Side-chain replacements in a nanobody against a DUF3244 protein

The target was a DUF3244 domain-containing protein from Bacteroidaceae.

Target sequence: MKKIFLLFMGLVLFSDYAFADKNIELKTNESPVSVSQNQIPINATQSSTAIDILFLKGAVYKVIVTGAEGIVYQNEITVKTFDTVIIDISQYKSGNYNIYFYDKEGNEITGDFVL

Starting nanobody, numbered sequentially along the chain: QVQLVESGGGLVQAGDSLRLSCAASGRTDSDYLMGWFRQALGKEREFVAVIRWNRGFTYYTDSVKGRFTISRDNAKNTVYLQMNSLKPEDTAVYYCARFDYVTEGGILRVGDIEYWGQGTQVTVSS

Predicted complex (target, then binder):
């Protein structure tokens, strides 16, 4: 019991520090002065095994993730409001990553995360 | 069949806090998105905050970030909206909603099944 409790408590503590779900801050890079930051139609959240991407507006996006090895994920997806794309990152190596969203109008939305 | 019942609305002053509750009845064996929408008089219903039930991920419309917090109680099948620093612009009928997911090609899609509560009025006076 005590060994299981300590392991369980240790996992919970480290999950809260290292692998707690994190919001991925997204931004646009085209016209920062003229674009309101509160109108980015995507929310992205990182867990230890996945990136969960909630779309707040229907669109077609090209989604790209890059890491030290180059592109590690690339897909073109058609989404509706509240669709969620899940990117499995459980096999990704530790390191820094960037995520990019390109719509059909040429807008770029970017973020980064660390494993 | 899922029923959603909101409570906790009322009349408050700007700067006050209010907590909304939404209890769901029925089965809960699939993943879903649940949360809050609002409709001000003469305006379209808009997204406020949602939680992805099985993972606990939360999402907010920008105008409420940092002021509103959505949370859940799995045992009670209840979602909460803690609304702090209320503004007159937050005045609206607040609707609880649930959207059941289906998986298509590695994407969680909002399927045809959605449930709505009857709404609770929140009024923020200056």

Every structure and binding change here was predicted by computation, and none was measured.

1. The first variant combined F57D and I107V. In the starting design, our baseline, Phe57 of CDR2 lay against the target's Asp21 and Asp52, and Ile107 of CDR3 against its Ile77 and Val85. Predicted binding was diminished. The variant could not be placed reliably on the target. An aspartate facing two others may have been repelled, though the smaller valine could also have contributed.

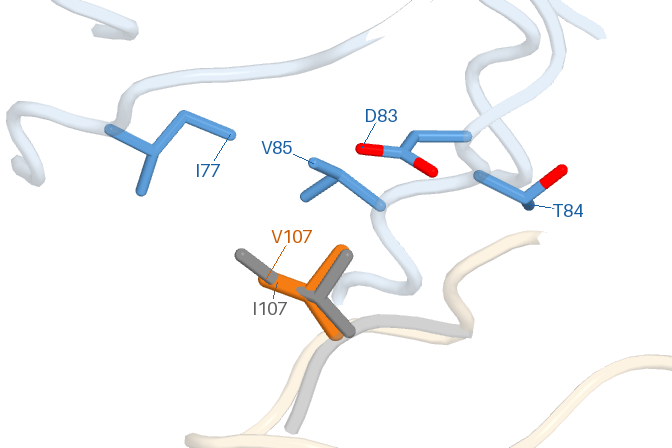
I107V near target Ile77 and Val85, with the old side chain gray, the new one orange and target residues blue. These views use one predicted model apiece and draw its polar contacts as dashes; the text counts only contacts that most of the models share.

2. Next came F57R, E104D and V110P. Phe57 faced the two target aspartates, Glu104 in CDR3 had no steady contact, and Val110 touched target Phe82 while its backbone hydrogen-bonded to Asp83. Modelled engagement was comparable to the baseline, which stayed. Arg57 hydrogen-bonded to target Asn23 and touched Thr45, and Asp104 remained free. Pro110, lacking an amide hydrogen, kept only the Phe82 contact. Gains elsewhere, including a salt bridge from binder Arg55 to target Asp21, may have offset that loss.

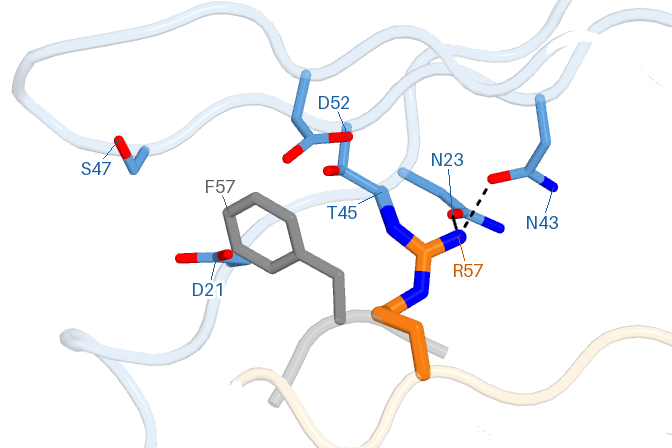
F57R near target Asp21, Asn23, Thr45 and Asp52.

3. L108E stood alone. This CDR3 leucine rested on the target's strand residues Thr84 and Ile86, pairing backbone to backbone with Thr84. Under L108E, computed binding was essentially unaffected, and leucine stayed. Glutamate kept the pairing and traded the packing for a hydrogen bond to Thr84. That threonine also gained a bond from binder Arg52 and lost one from Tyr101. Polar contact could apparently substitute for nonpolar contact here.

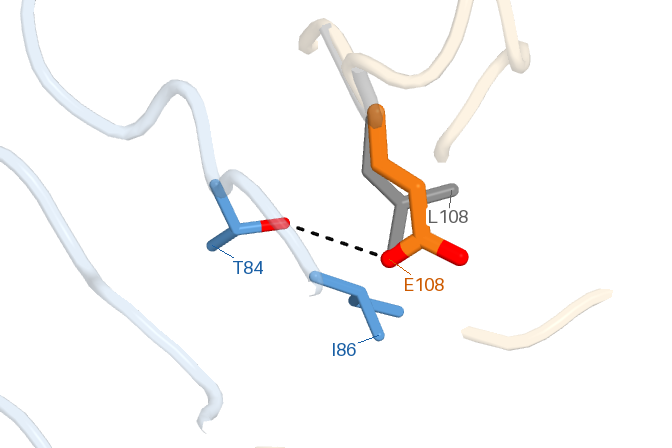
L108E beside target Thr84 and Ile86.

4. L33Y and V110M changed two neighbors of the target's Phe82. Leu33 in CDR1 and Val110 both touched that ring, and Val110 also bonded to Asp83. The pair diminished predicted binding. No dependable complex emerged. Both replacements were larger and may have crowded the ring, but their effects could not be separated.

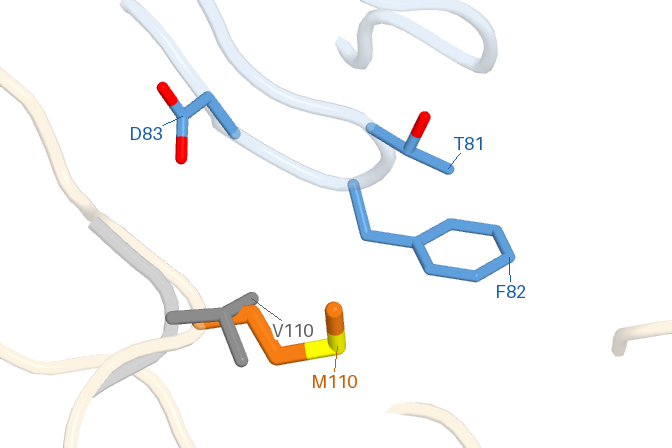
V110M near target Thr81, Phe82 and Asp83.

5. We come to Y59D with R109L. Tyr59 in CDR2 covered target Asn43 and Leu54, while Arg109 in CDR3 formed a salt bridge with Asp83 and a hydrogen bond to the Thr78 backbone. Modelled engagement fell below the baseline. The binding position became uncertain. Aspartate would put charge beside a leucine, and leucine could make neither of the arginine's polar bonds, so either replacement might have been responsible.

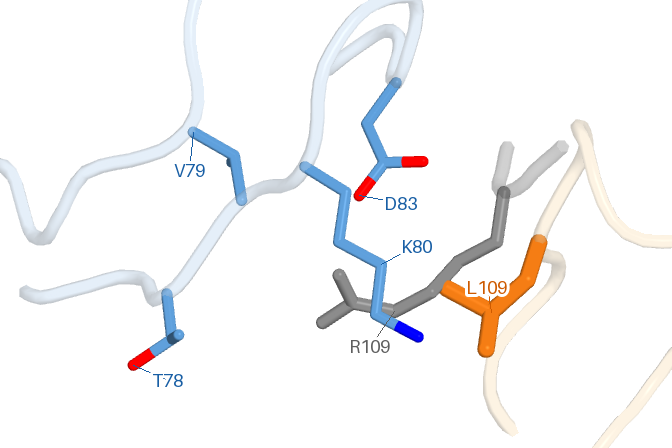
R109L, overlaid on the baseline complex, near target Thr78 and Asp83.

6. This variant carried F57Y, Y101E and R109H. Phe57 lay by target Asp21 and Asp52, and Arg109 held Thr78 and Asp83. Tyr101, in CDR3, hydrogen-bonded to target Thr84 and the Phe82 backbone. With these replacements, binding was predicted to be worse. The arrangement of the complex was unresolved. Plausibly, the shorter, mostly neutral histidine replaced arginine poorly, or glutamate brought unwelcome charge near Asp83.

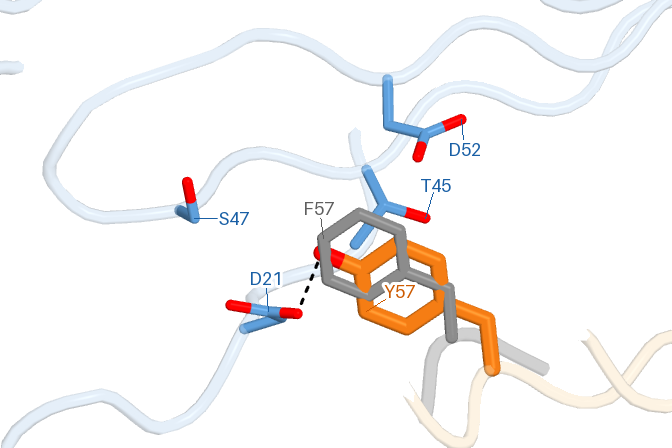
F57Y near target Asp21, Thr45 and Asp52.

7. L108I exchanged the leucine lying on target Thr84 and Ile86 for its isomer. The mutant's computed binding was diminished. It had no trustworthy placement. Since glutamate had been tolerated, shape seemed more important than hydrophobicity: isoleucine branches right beside the backbone, where it may have hindered pairing with Thr84.

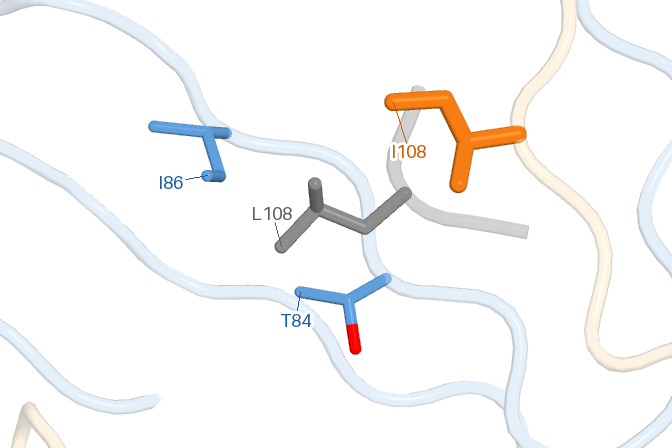
L108I, overlaid on the baseline complex, beside target Thr84 and Ile86.

8. L33D replaced the CDR1 leucine that touched target Phe82. Predicted engagement was reduced relative to the baseline. No convincing complex formed in the model. The target's ring also lay against the binder's framework residues Phe37 and Phe47, and burying a carboxylate in such oily surroundings was probably costly.

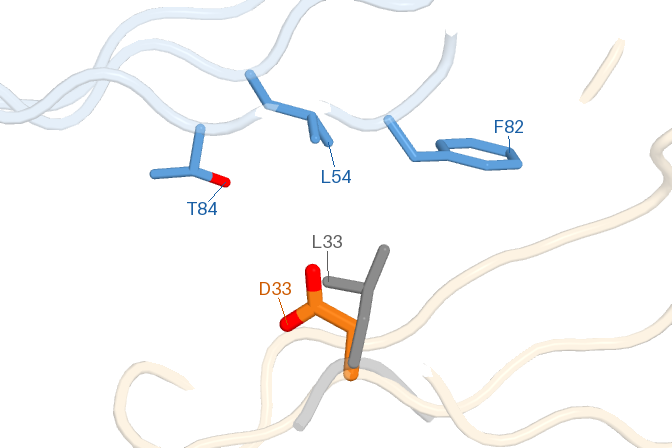
L33D near target Leu54, Phe82 and Thr84.

9. L108F returned to the leucine packed against target Thr84 and Ile86. Under this replacement, modelled binding was worse. The nanobody found no clear position. A broad, rigid ring may not have fitted where the two backbones met, although leucine and the flexible glutamate did.

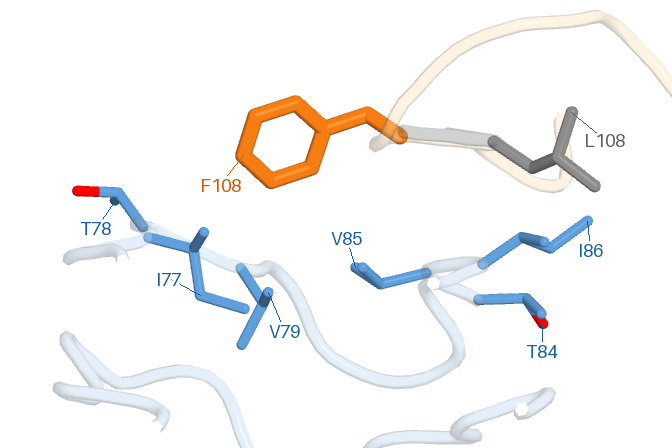
L108F near target Val79, Thr84, Val85 and Ile86.

10. Y59I was paired with L108M. Tyr59 had touched target Asn43 and Leu54, and Leu108 had touched Thr84 and Ile86. Predicted binding was preserved, and the baseline stood. Ile59 reached both of the tyrosine's partners, suggesting that the ring was dispensable. Met108 kept the backbone pairing and the Ile86 contact, consistent with that site accepting flexible chains unbranched near the backbone.

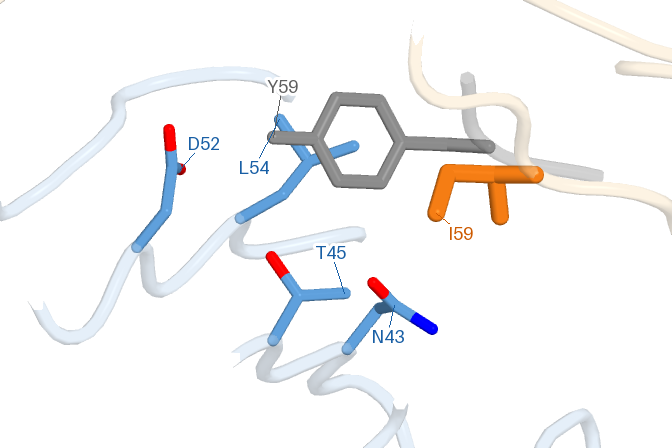
Y59I near target Asn43 and Leu54.

11. Then came F57K and Y101N. Phe57 sat against target Asp21 and Asp52, and Tyr101 bonded to Phe82 and Thr84. Computed engagement dropped relative to the baseline. The complex was poorly defined. Because a positive residue at 57 had been tolerated in the second variant, suspicion fell on asparagine, perhaps too short to reach the tyrosine's partners, but that remained an inference.

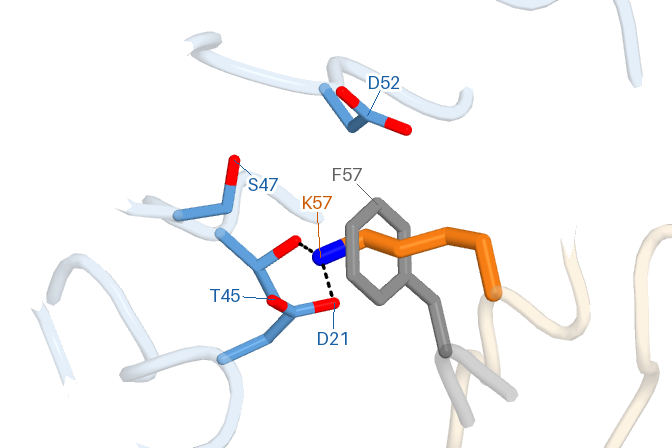
F57K near target Asp21, Thr45 and Asp52.

12. L33I and I107T altered the residues touching, respectively, target Phe82 and the Ile77 and Val85 pair. Under the two, predicted binding was better, and this became the baseline. Ile33 reached Leu54 as well as Phe82, while Thr107 kept only Ile77. Binder Val50 now touched Phe82, and binder Arg55 formed a salt bridge with target Asp52. The nanobody may have settled more snugly, though neither replacement could be credited alone.

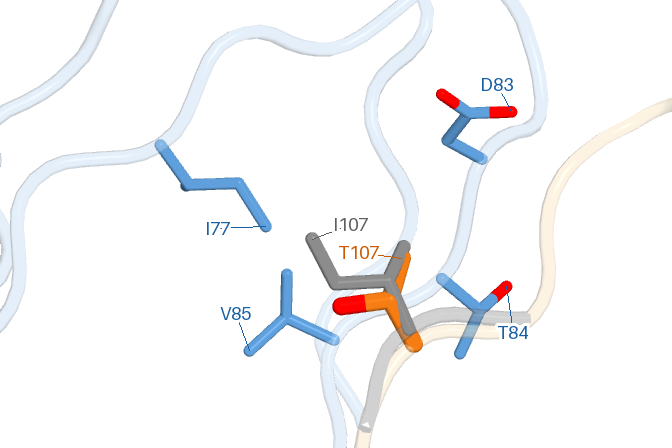
I107T near target Ile77 and Val85.

13. Y59R came with G106L. Tyr59 lay on target Asn43 and Leu54, and Gly106 in CDR3 paired its backbone with Ile86. The mutant's modelled binding was greatly diminished. No reliable placement remained. A side chain at 106 could have obstructed the pairing, or arginine could have suited the partly nonpolar patch at 59 poorly.

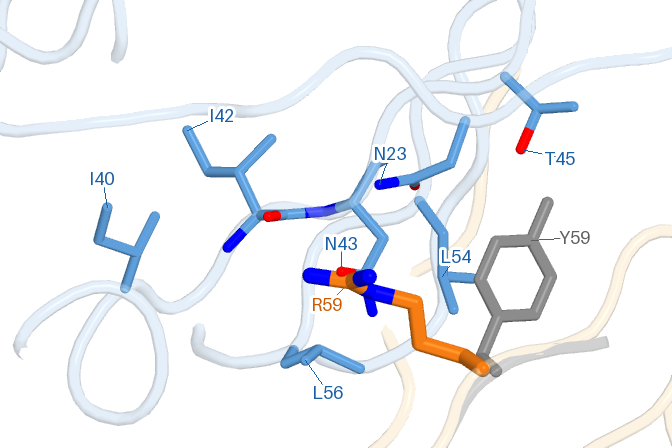
Y59R, overlaid on the baseline complex, near target Asn43, Leu54 and Leu56.

14. T107K changed only the new threonine, which touched target Ile77. Predicted engagement fell far below the baseline. The model could not settle on a complex. Compact isoleucine and threonine had both fitted here, so a long, charged side chain probably sat badly between target Ile77 and Val85.

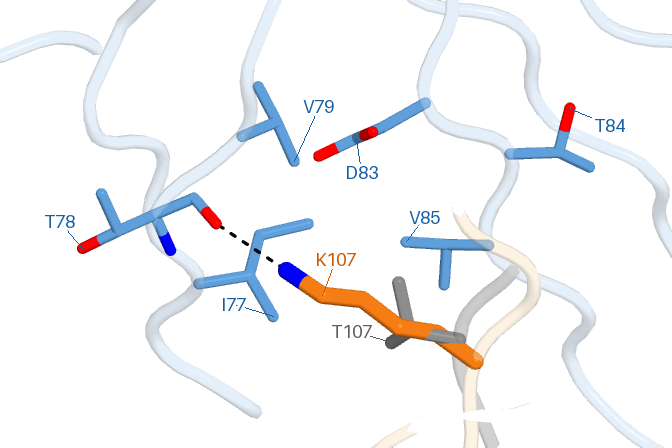
T107K near target Ile77, Asp83 and Val85.

15. Here I33L restored the original leucine alongside F57T and Y59V. Ile33 had touched target Leu54 and Phe82; Phe57, the target's Asp21, Thr45 and Asp52; and Tyr59, its Asn43 and Leu54. Computed binding was better, and all three were carried forward. Leu33 touched just Phe82. Thr57 hydrogen-bonded to Asp21 and kept Thr45, Val59 added Leu56, and binder Thr61 bonded to target Gln39. Smaller side chains, which also favor strands, may have seated CDR2 better, though their shares were unknown.

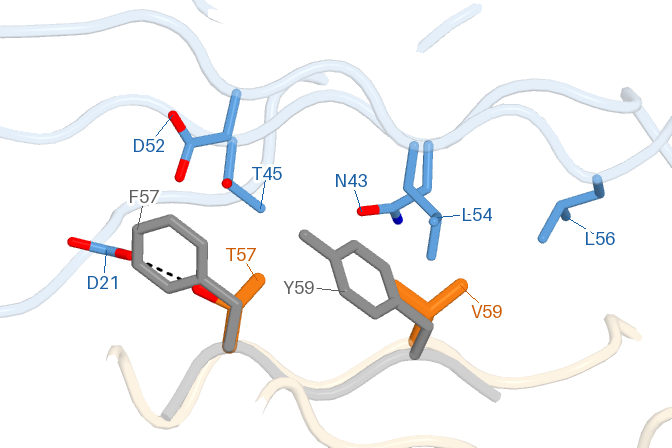
F57T and Y59V near target Asp21, Asn43, Thr45, Leu54 and Leu56.

16. T58S was combined with R109M. Thr58 in CDR2 had no lasting target contact, whereas Arg109 bonded to target Thr78 and Asp83. Predicted binding was sharply diminished. Ser58 made no steady contact either, Met109 merely rested against Asp83, and binder Thr61 lost its bond to Gln39. Losing the arginine's salt bridge and hydrogen bond was the likelier cause, although serine might have loosened CDR2.

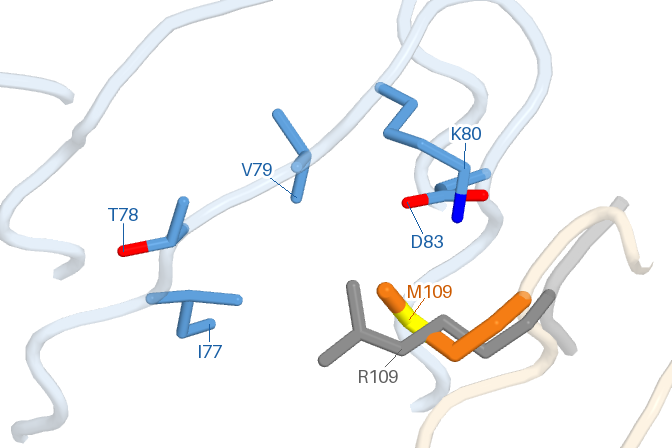
R109M near target Thr78, Lys80 and Asp83.

17. R52K, V59M and R109N came together. Binder Arg52 in CDR2 formed a salt bridge with target Asp52, Val59 touched Asn43, Leu54 and Leu56, and Arg109 held Thr78 and Asp83. Modelled engagement was far below the baseline. Lys52 kept its bridge and added Leu54 and Thr84, Met59 lost Leu54, and Asn109 only leaned on Asp83. The binder's Gly106 and Thr61 also lost their bonds to Ile86 and Gln39. Removing Arg109 was again a plausible cause, though not an isolated one.

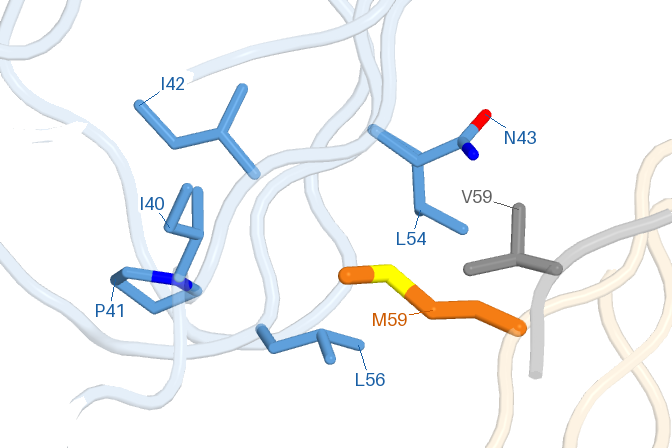
V59M near target Asn43, Leu54 and Leu56.

18. R52L removed the binder arginine that formed a salt bridge with target Asp52. Under R52L, predicted binding was far better, and the replacement was kept. Leu52 only grazed target Asp52, Leu54 and Thr84. Binder Arg55, still bridging to Asp52, now packed against it and Ile86, and Thr57 hydrogen-bonded to Asp52. Val59 lost Leu56, and Thr61 lost Gln39. Leucine's own contacts hardly explained the gain; perhaps removing a bulky, redundant charge let its neighbors engage the aspartate better.

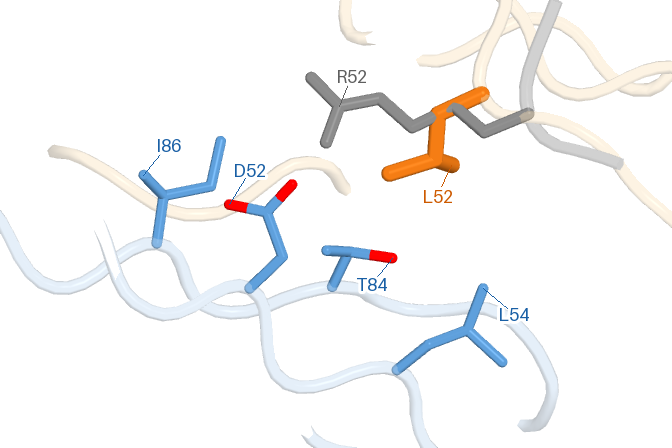
Binder R52L near target Asp52, Leu54, Thr84 and Ile86.

That variant was the best overall, carrying R52L, F57T, Y59V and I107T. Its interface was modelled with confidence, and its predicted binding far exceeded that of the start.

Final nanobody: QVQLVESGGGLVQAGDSLRLSCAASGRTDSDYLMGWFRQALGKEREFVAVILWNRGTTVYTDSVKGRFTISRDNAKNTVYLQMNSLKPEDTAVYYCARFDYVTEGGTLRVGDIEYWGQGTQVTVSS

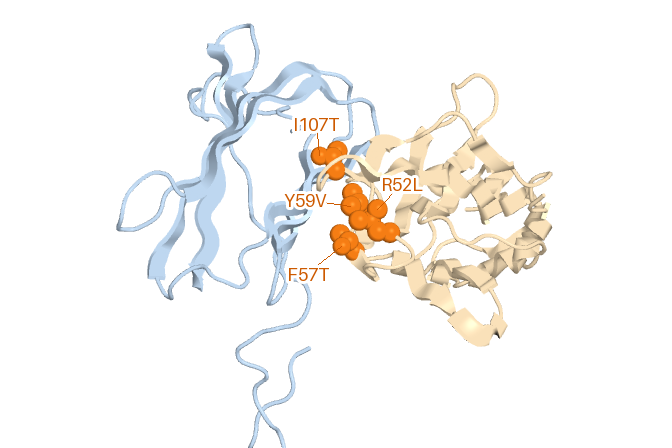
The final complex, with the target pale blue, the binder pale orange and side chains differing from the start as orange spheres.

What did this target want? The predictions favored a nonpolar pocket around its Phe82, built from binder Leu33, Phe37, Phe47, Val50, Phe99 and Val110. Position 33 accepted leucine or isoleucine, but not aspartate.

They also favored CDR3 pairing with the target's strand, through Gly106 to Ile86 and Leu108 to Thr84. Position 107 suited a compact residue such as threonine, and lysine was one to avoid. Position 108 took leucine, methionine or glutamate, but neither isoleucine nor phenylalanine. Tyr101 and Arg109 supplied polar bonds to the target's Phe82, Thr84, Thr78 and Asp83. Every variant replacing either had worse predicted binding, though always alongside other replacements.

In CDR2, the predictions favored leucine over arginine at 52, with Arg55 and Thr57 meeting the target's Asp52. At 59, they favored a small hydrophobic side chain against target Asn43 and Leu54, while charged residues there appeared only in variants predicted to bind worse.